Tuning a nanobody against an FCD domain-containing protein

The nanobody covers a mostly helical surface on an FCD domain-containing protein from Paenibacillus, where methionine and leucine side chains lie among charged and polar ones. All structures and binding effects described here are computed, not measured.

Target sequence: MKREEAYLYMRDRIIDRTWDVGKSISVNDVCAMLGMSRTPVQEALTRLEQQGYVSITPQVGAFVRRPASEEVFERLLTRAALEAVTAEWAALRITAKQLDAIEAILGQMELSGLTSHEYANLNREFHRTIHLASGLSYVQRLVEQHWDYLEYAAETDQLFMDGQIKRSLAEHRMIFHGLKDGNGALTKQLMENHMVRVAHHLKRQNELTENIDNS

Starting nanobody: QVQLQESGGGLVQPGGSLRLSCAASGDNIRFIIAGWYRQAPGHQRELVAVKFSEDNSLYTESVKGRFTISRDNARKMVYLQMNSLKPEDTAVYYCNALIVDLDRPDEAPETYWGQGTQVTVSS

Modelled complex:
Amino acid sequence: MKREEAYLYMRDRIIDRTWDVGKSISVNDVCAMLGMSRTPVQEALTRLEQQGYVSITPQVGAFVRRPASEEVFERLLTRAALEAVTAEWAALRITAKQLDAIEAILGQMELSGLTSHEYANLNREFHRTIHLASGLSYVQRLVEQHWDYLEYAAETDQLFMDGQIKRSLAEHRMIFHGLKDGNGALTKQLMENHMVRVAHHLKRQNELTENIDNS
Amino acid sequence: QVQLQESGGGLVQPGGSLRLSCAASGDNIRFIIAGWYRQAPGHQRELVAVKFSEDNSLYTESVKGRFTISRDNARKMVYLQMNSLKPEDTAVYYCNALIVDLDRPDEAPETYWGQGTQVTVSS
Repeated sequence: MKREEAYLYMRDRIIDRTWDVGKSISVNDVCAMLGMSRTPVQEALTRLEQQGYVSITPQVGAFVRRPASEEVFERLLTRAALEAVTAEWAALRITAKQLDAIEAILGQMELSGLTSHEYANLNREFHRTIHLASGLSYVQRLVEQHWDYLEYAAETDQLFMDGQIKRSLAEHRMIFHGLKDGNGALTKQLMENHMVRVAHHLKRQNELTENIDNS
Repeated sequence: QVQLQESGGGLVQPGGSLRLSCAASGDNIRFIIAGWYRQAPGHQRELVAVKFSEDNSLYTESVKGRFTISRDNARKMVYLQMNSLKPEDTAVYYCNALIVDLDRPDEAPETYWGQGTQVTVSS
């Protein structure tokens, strides 16, 4: 679909930083680049604004948006609630093969010497394997949209401060045991506890590092 | 280098009580997360209870209201109070904890397991 093509084109340029925060997005330039009329491009911009990637100011234009720290926190809480639900259903539906995959991911995350990027990728695959196992395809799509935005918006080096990796690794192993036991109620509570703790930690760290002069 | 050792297991009649203890070795350590698992013969090890903080504990459904997890960092102890015991509670109980060694401040916390203590509930 032309509006999906336009959406992916513009989103990818925002996520990969080809378009920096504050860049003015020219509808005419995107139309020319993609060989499209204005309507699908404008529909794609509206979708990007709704997701938080752009800001549209009437009579001024569309701009790549800087994520606010409070919005990041709210999105982390939203993701926590959604993933708690998928963890519950994953515990009821997960296969032996999926459990083996999760355990392998956890083993890799526990290796010493990982870069923050390597850890972040494995962490996303841990969570992704779980919500995939839930069979809740609508919820899964919402979770993935929040992960996509938060990878754009979040600062990963804050996840590795004050022993946060070791706390997360211990919590991941408890979630894995809940999955292995088929214990939906406990797995839901373990996932929620884990993700809410991480959300509060990131909020505290962002508040400590924010400065008016830097915004 | 930290070792965990469980004690307090034994034989008890249905409806009885036991208190499991888990002692950590080392002079200056602190429990960050503490938990109890159990394993019956021929079954996989299952999580029973976990304590994340003084105000945050989670339990598997079959033990809610009967079991209480607690910890005492000053004494380097984790406890599991088990009331109203049933034959289904028969298992080896294992202590598991994420522990920071305060004498090695540049080392991250690590996870440790105990060797287990047998709990047998029989009529």

Numbering is sequential along each chain, not by an antibody scheme. Every substitution is in the nanobody, and residues numbered above 160 belong to the target. Each step modifies the current lead, initially the starting design.

Step 1. What does Phe52→Ile/Leu58→Lys/Tyr59→Leu do in CDR2?

Result: It is predicted to destabilize the complex greatly. Phe52 rests on target Met174, Leu190 and Asn193, Leu58 meets Gln189 and Leu190, and Tyr59 grazes Leu186. The variant has no reliable pose, but losing a ring and adding a charge plausibly suits this largely nonpolar patch poorly.

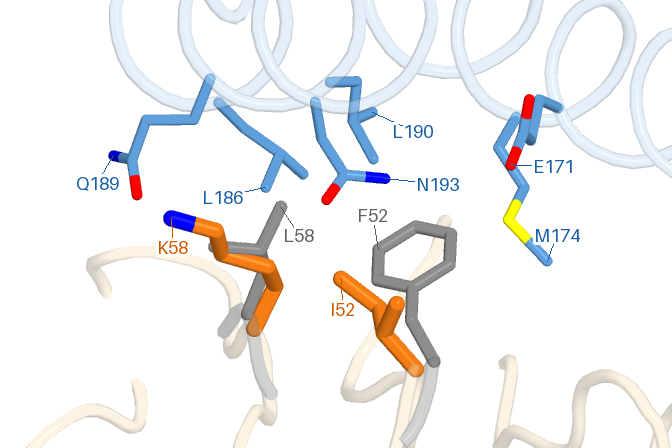
Phe52→Ile/Leu58→Lys overlaid on the lead's pose near Met174 and Leu190, with old side chains gray, new ones orange and target residues blue. Here and below, any dashes link polar atoms that lie close in one sampled model; the text follows the consensus of the predictions, so the two can differ.

Step 2. How does Phe52→Tyr/Asn56→Arg/Leu58→Ile fare in the same loop?

Result: Strong destabilization is predicted. Asn56 hydrogen-bonds to target Asn193, a geometry the much longer arginine may not reproduce, while tyrosine brings a hydroxyl toward Met174 and Leu190. With the variant's placement uncertain, both explanations are guesses.

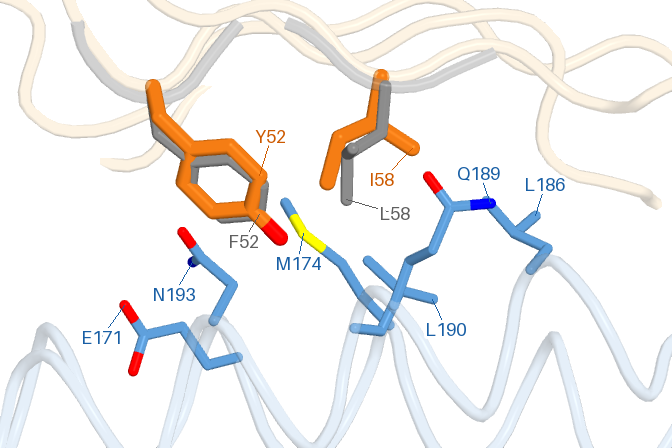
Phe52→Tyr/Leu58→Ile superimposed on the lead near target Met174, Leu190 and Asn193.

Step 3. What follows from Ile33→Pro/Tyr59→Val/Glu110→Asp, one in each CDR?

Result: The modelled complex is far less stable. In the lead, Ile33 of CDR1 touches target Met174, and Glu110 of CDR3 forms a salt bridge with Lys166. No dependable new contacts emerge. Aspartate keeps the charge, whereas proline removes a backbone hydrogen-bond donor and might distort CDR1.

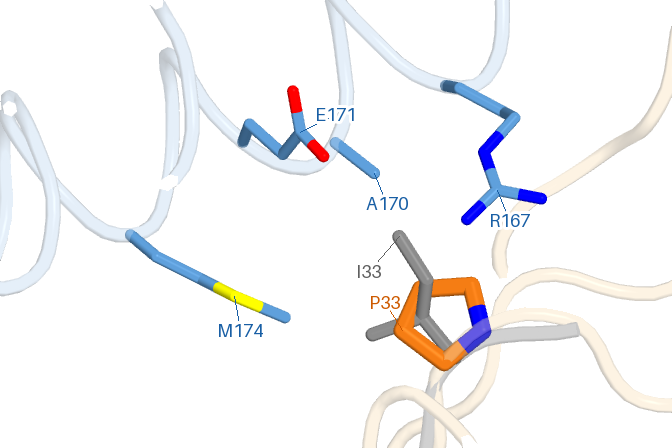
Ile33→Pro overlaid on the lead near target Arg167 and Met174.

Step 4. What is the effect of Leu58→Lys/Tyr59→Ser/Pro109→Glu?

Result: The set is predicted to destabilize the complex severely, leaving its arrangement unclear. Pro109 in CDR3 lies against target Lys166, which glutamate could in principle attract. As in step 1, however, lysine replaces a leucine beside Leu190, and partly burying that charge may be costly.

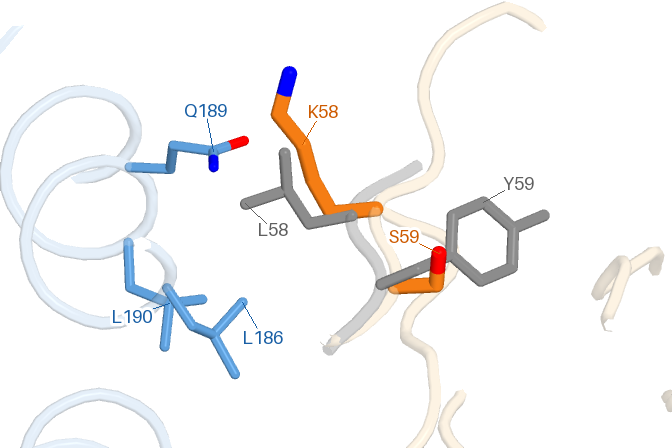
Leu58→Lys/Tyr59→Ser placed on the lead's pose beside target Leu186, Gln189 and Leu190.

Step 5. How does the complex respond to Ile33→Val/Pro109→Gln/Glu110→Asp?

Result: These substitutions are predicted to stabilize it, and the variant becomes the current lead. Val33 keeps target Met174 and adds Arg167, Gln109 still lies against Lys166, and Asp110 preserves the salt bridge.

Elsewhere, Phe52 leaves target Met174 but gains Glu171 and a backbone hydrogen bond to Arg167. Leu58 reaches Asn193, and Ala108 loses Lys166. The nanobody seems to settle differently while keeping similar chemistry, though no single substitution can take the credit.

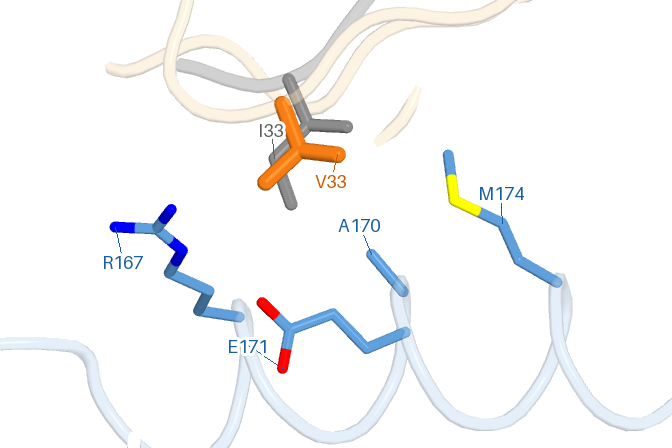
Ile33→Val beside target Arg167, Ala170, Glu171 and Met174.

Step 6. What happens with Val33→Ile/Tyr59→Leu/Gln109→Pro?

Result: Predicted stability falls sharply. The lead's Val33 touches target Arg167 and Met174, and Gln109 touches Lys166, but the variant cannot be placed reliably. Two substitutions merely restore starting residues and Tyr59 only skims Leu186, so the contacts do not explain so large a loss.

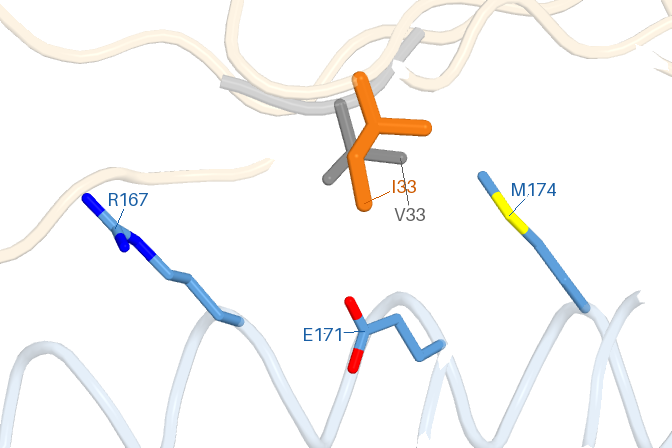
Val33→Ile near target Arg167, Glu171 and Met174.

Step 7. What comes of Tyr59→Met/Asn96→Met/Leu98→Trp?

Result: A large destabilization is computed, with no settled pose. In CDR3, Leu98 nestles against target Lys166, Arg167 and Ala170, while Asn96 brushes Met174. Leucine suits alanine and the hydrocarbon stems of lysine and arginine, and two larger side chains may crowd this area.

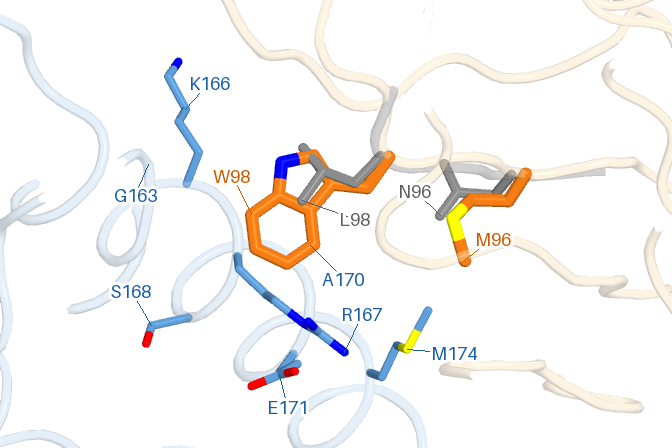
Asn96→Met/Leu98→Trp overlaid on the lead near target Lys166, Arg167, Ala170 and Met174.

Step 8. How does Gly35→Val/Phe52→Tyr/Asp110→Pro compare with the current lead?

Result: It is expected to be much less stable in complex, and its contacts are uncertain. Proline cannot replace the salt bridge from Asp110 to target Lys166. Valine adds bulk where Gly35 of CDR1 just reaches Met174, and a hydroxyl on Phe52 might disturb its fit against Glu171 and Asn193.

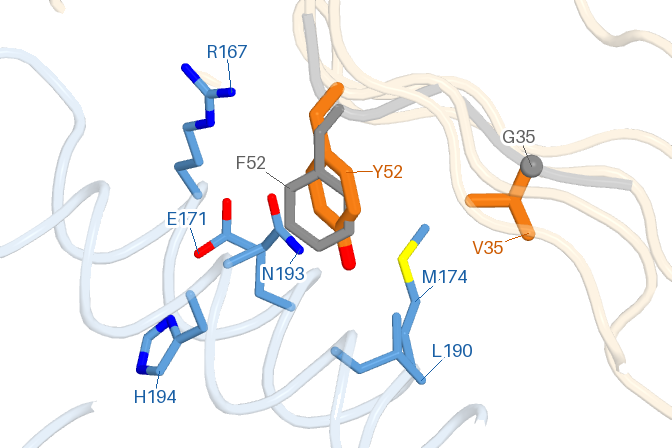
Gly35→Val/Phe52→Tyr superimposed on the lead near target Glu171, Met174 and Asn193.

Step 9. What does Val33→Ile/Leu58→Ile/Tyr59→Leu do?

Result: It is predicted to stabilize the complex and becomes the current lead, retaining Gln109 and Asp110. Ile33 holds target Met174 but gives up Arg167. Ile58 keeps Gln189, Leu190 and Asn193, and Leu59 lightly touches Gln189 as well as Leu186. Phe52 returns from Glu171 to Met174, and framework Gln44 regains Lys180.

This variant differs from that of step 6 only in having Ile58 and Gln109. One or both therefore appear to make Ile33 and Leu59 workable, a reminder that a substitution is always judged together with its companions.

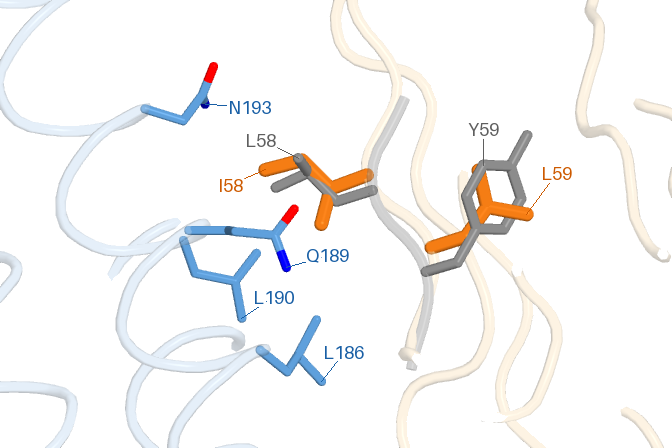
Leu58→Ile/Tyr59→Leu beside target Leu186, Gln189, Leu190 and Asn193.

Step 10. What is the outcome of Ile33→Ala/Leu98→Gly/Asp110→Glu?

Result: The complex is predicted to be heavily destabilized, with no trustworthy pose. Glutamate could still pair with target Lys166, as it does in the starting design. The likelier cost is stripping away the carbon that Ile33 sets against Met174 and Leu98 against Lys166, Arg167 and Ala170.

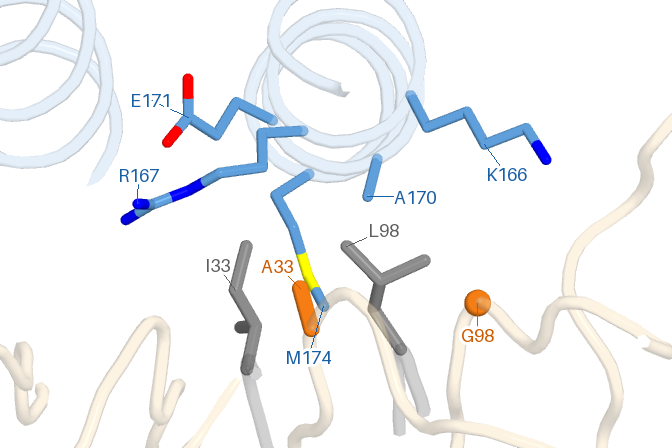
Ile33→Ala/Leu98→Gly near target Lys166, Arg167, Ala170 and Met174.

Step 11. How does Phe52→Ile/Asn56→Arg/Leu98→Met perform?

Result: Modelled stability drops steeply. The variant, whose position is unresolved, lacks both the ring covering target Met174, Leu190 and Asn193 and the asparagine bonded to Asn193. Ile52 and Arg56 also feature in steps 1 and 2, respectively, which casts suspicion on them without clearing Met98.

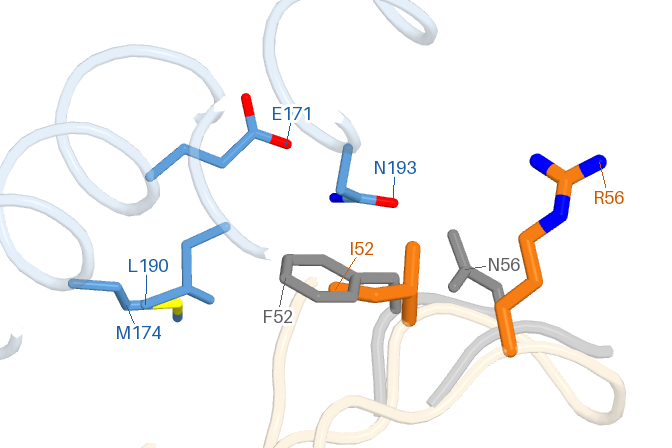
Phe52→Ile/Asn56→Arg overlaid on the lead near target Met174, Leu190 and Asn193.

Step 12. What follows from Val50→Leu/Leu98→Ala/Gln109→Val?

Result: Together they are predicted to destabilize the complex greatly, and no clear pose remains. Leucine may be too large where Val50 of CDR2 meets target Met174, and alanine too short to cover Arg167 and Ala170. Valine also removes the polar group beside Lys166. Nonpolar character alone seems insufficient.

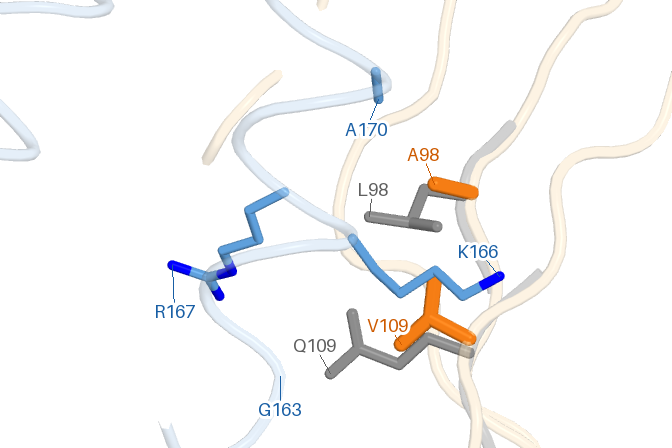
Leu98→Ala/Gln109→Val placed on the lead's pose near target Lys166, Arg167 and Ala170.

Step 13. What effect does Phe52→Asp/Leu59→Ala/Asp110→Thr have?

Result: Destabilization is predicted, though less than in step 12. Asp52 abandons target Met174 and Leu190 and scarcely reaches Asn193, Ala59 only grazes Leu186, and Thr110 finds no lasting partner in place of the salt bridge.

The losses spread: Asn56 gives up its hydrogen bond, Leu47 leaves target Leu190, and Gln44 leaves Lys180. New contacts from Ile33 to Glu171 and from Glu54 to Arg197 apparently do not compensate.

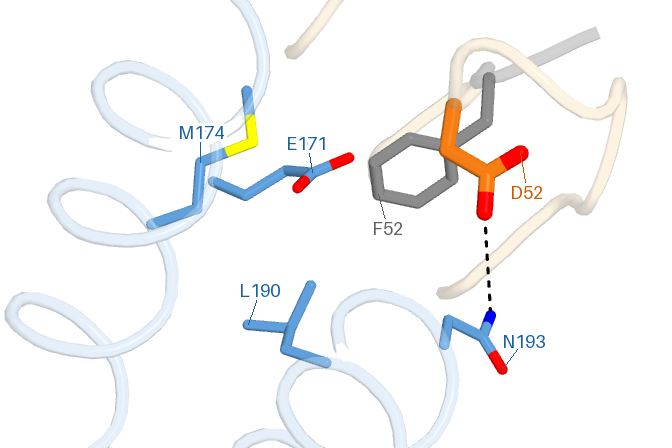
Phe52→Asp beside target Glu171, Met174, Leu190 and Asn193.

Step 14. How does Ile58→Val/Leu59→Phe/Leu98→Arg fare?

Result: The computed complex is far less stable, and its geometry is uncertain. Arginine would put a positive charge where Leu98 meets target Lys166 and Arg167, so repulsion is plausible. Shortening Ile58 could also loosen contact with Gln189 and Leu190.

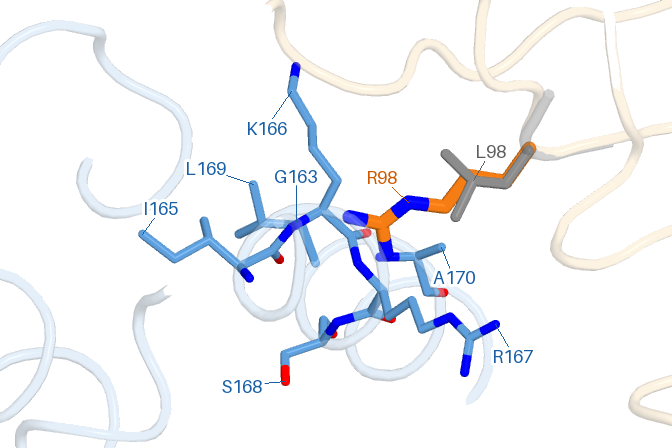
Leu98→Arg superimposed on the lead near target Lys166, Arg167 and Ala170.

Step 15. What happens with Val50→Trp/Phe52→Ser/Gln109→Asn?

Result: Severe destabilization is predicted, without a dependable pose. Val50 and Phe52 both touch target Met174, so tryptophan may crowd it while serine leaves a gap nearby. Asparagine also has less reach than glutamine toward Lys166.

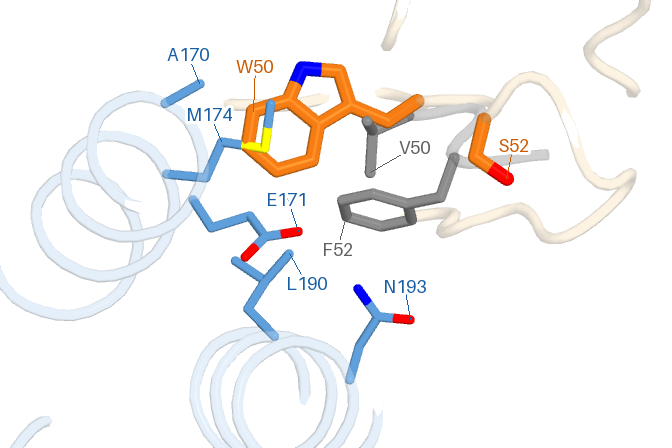
Val50→Trp/Phe52→Ser overlaid on the lead near target Met174, Leu190 and Asn193.

The best design is the lead from step 9, which carries Leu58→Ile/Tyr59→Leu/Pro109→Gln/Glu110→Asp relative to the start. Its complex is predicted to be far more stable than the starting one, and its interface is modelled with confidence.

Final nanobody: QVQLQESGGGLVQPGGSLRLSCAASGDNIRFIIAGWYRQAPGHQRELVAVKFSEDNSILTESVKGRFTISRDNARKMVYLQMNSLKPEDTAVYYCNALIVDLDRPDEAQDTYWGQGTQVTVSS

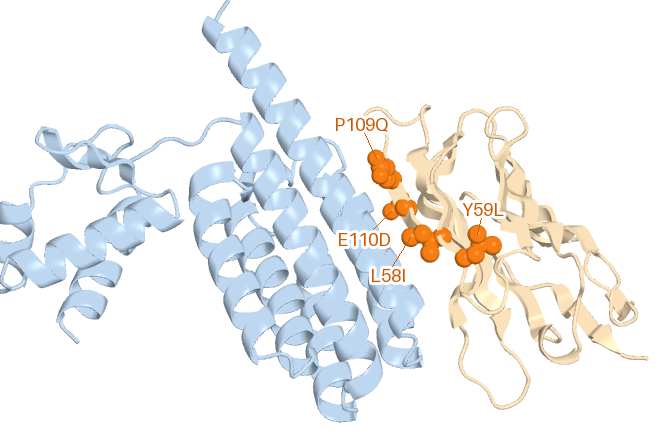
The whole final complex, with the target pale blue, the nanobody pale orange and side chains that differ from the start as orange spheres.

For this target, the predictions favor a closely fitted nonpolar cover over Met174, Leu186 and Leu190, supplied by nanobody Ile33, Leu47, Val50, Ile58 and the ring of Phe52. Valine can also serve at position 33. Around target Lys166 and Arg167, they favor a medium-sized nonpolar Leu98 and an acid at 110, with Gln109 and Asp110 shared by both improved designs. Hydrogen bonds from nanobody Asn56, Thr60 and Lys64 to target Asn193, Asn183 and Gln189, respectively, add polar support.

Because substitutions always come in threes, the warnings for single positions are inferences. The predictions disfavor designs that replace Phe52 or Leu98, enlarge Val50, put proline or alanine at 33, add positive charge at 56 or 58, or remove the negative charge at 110.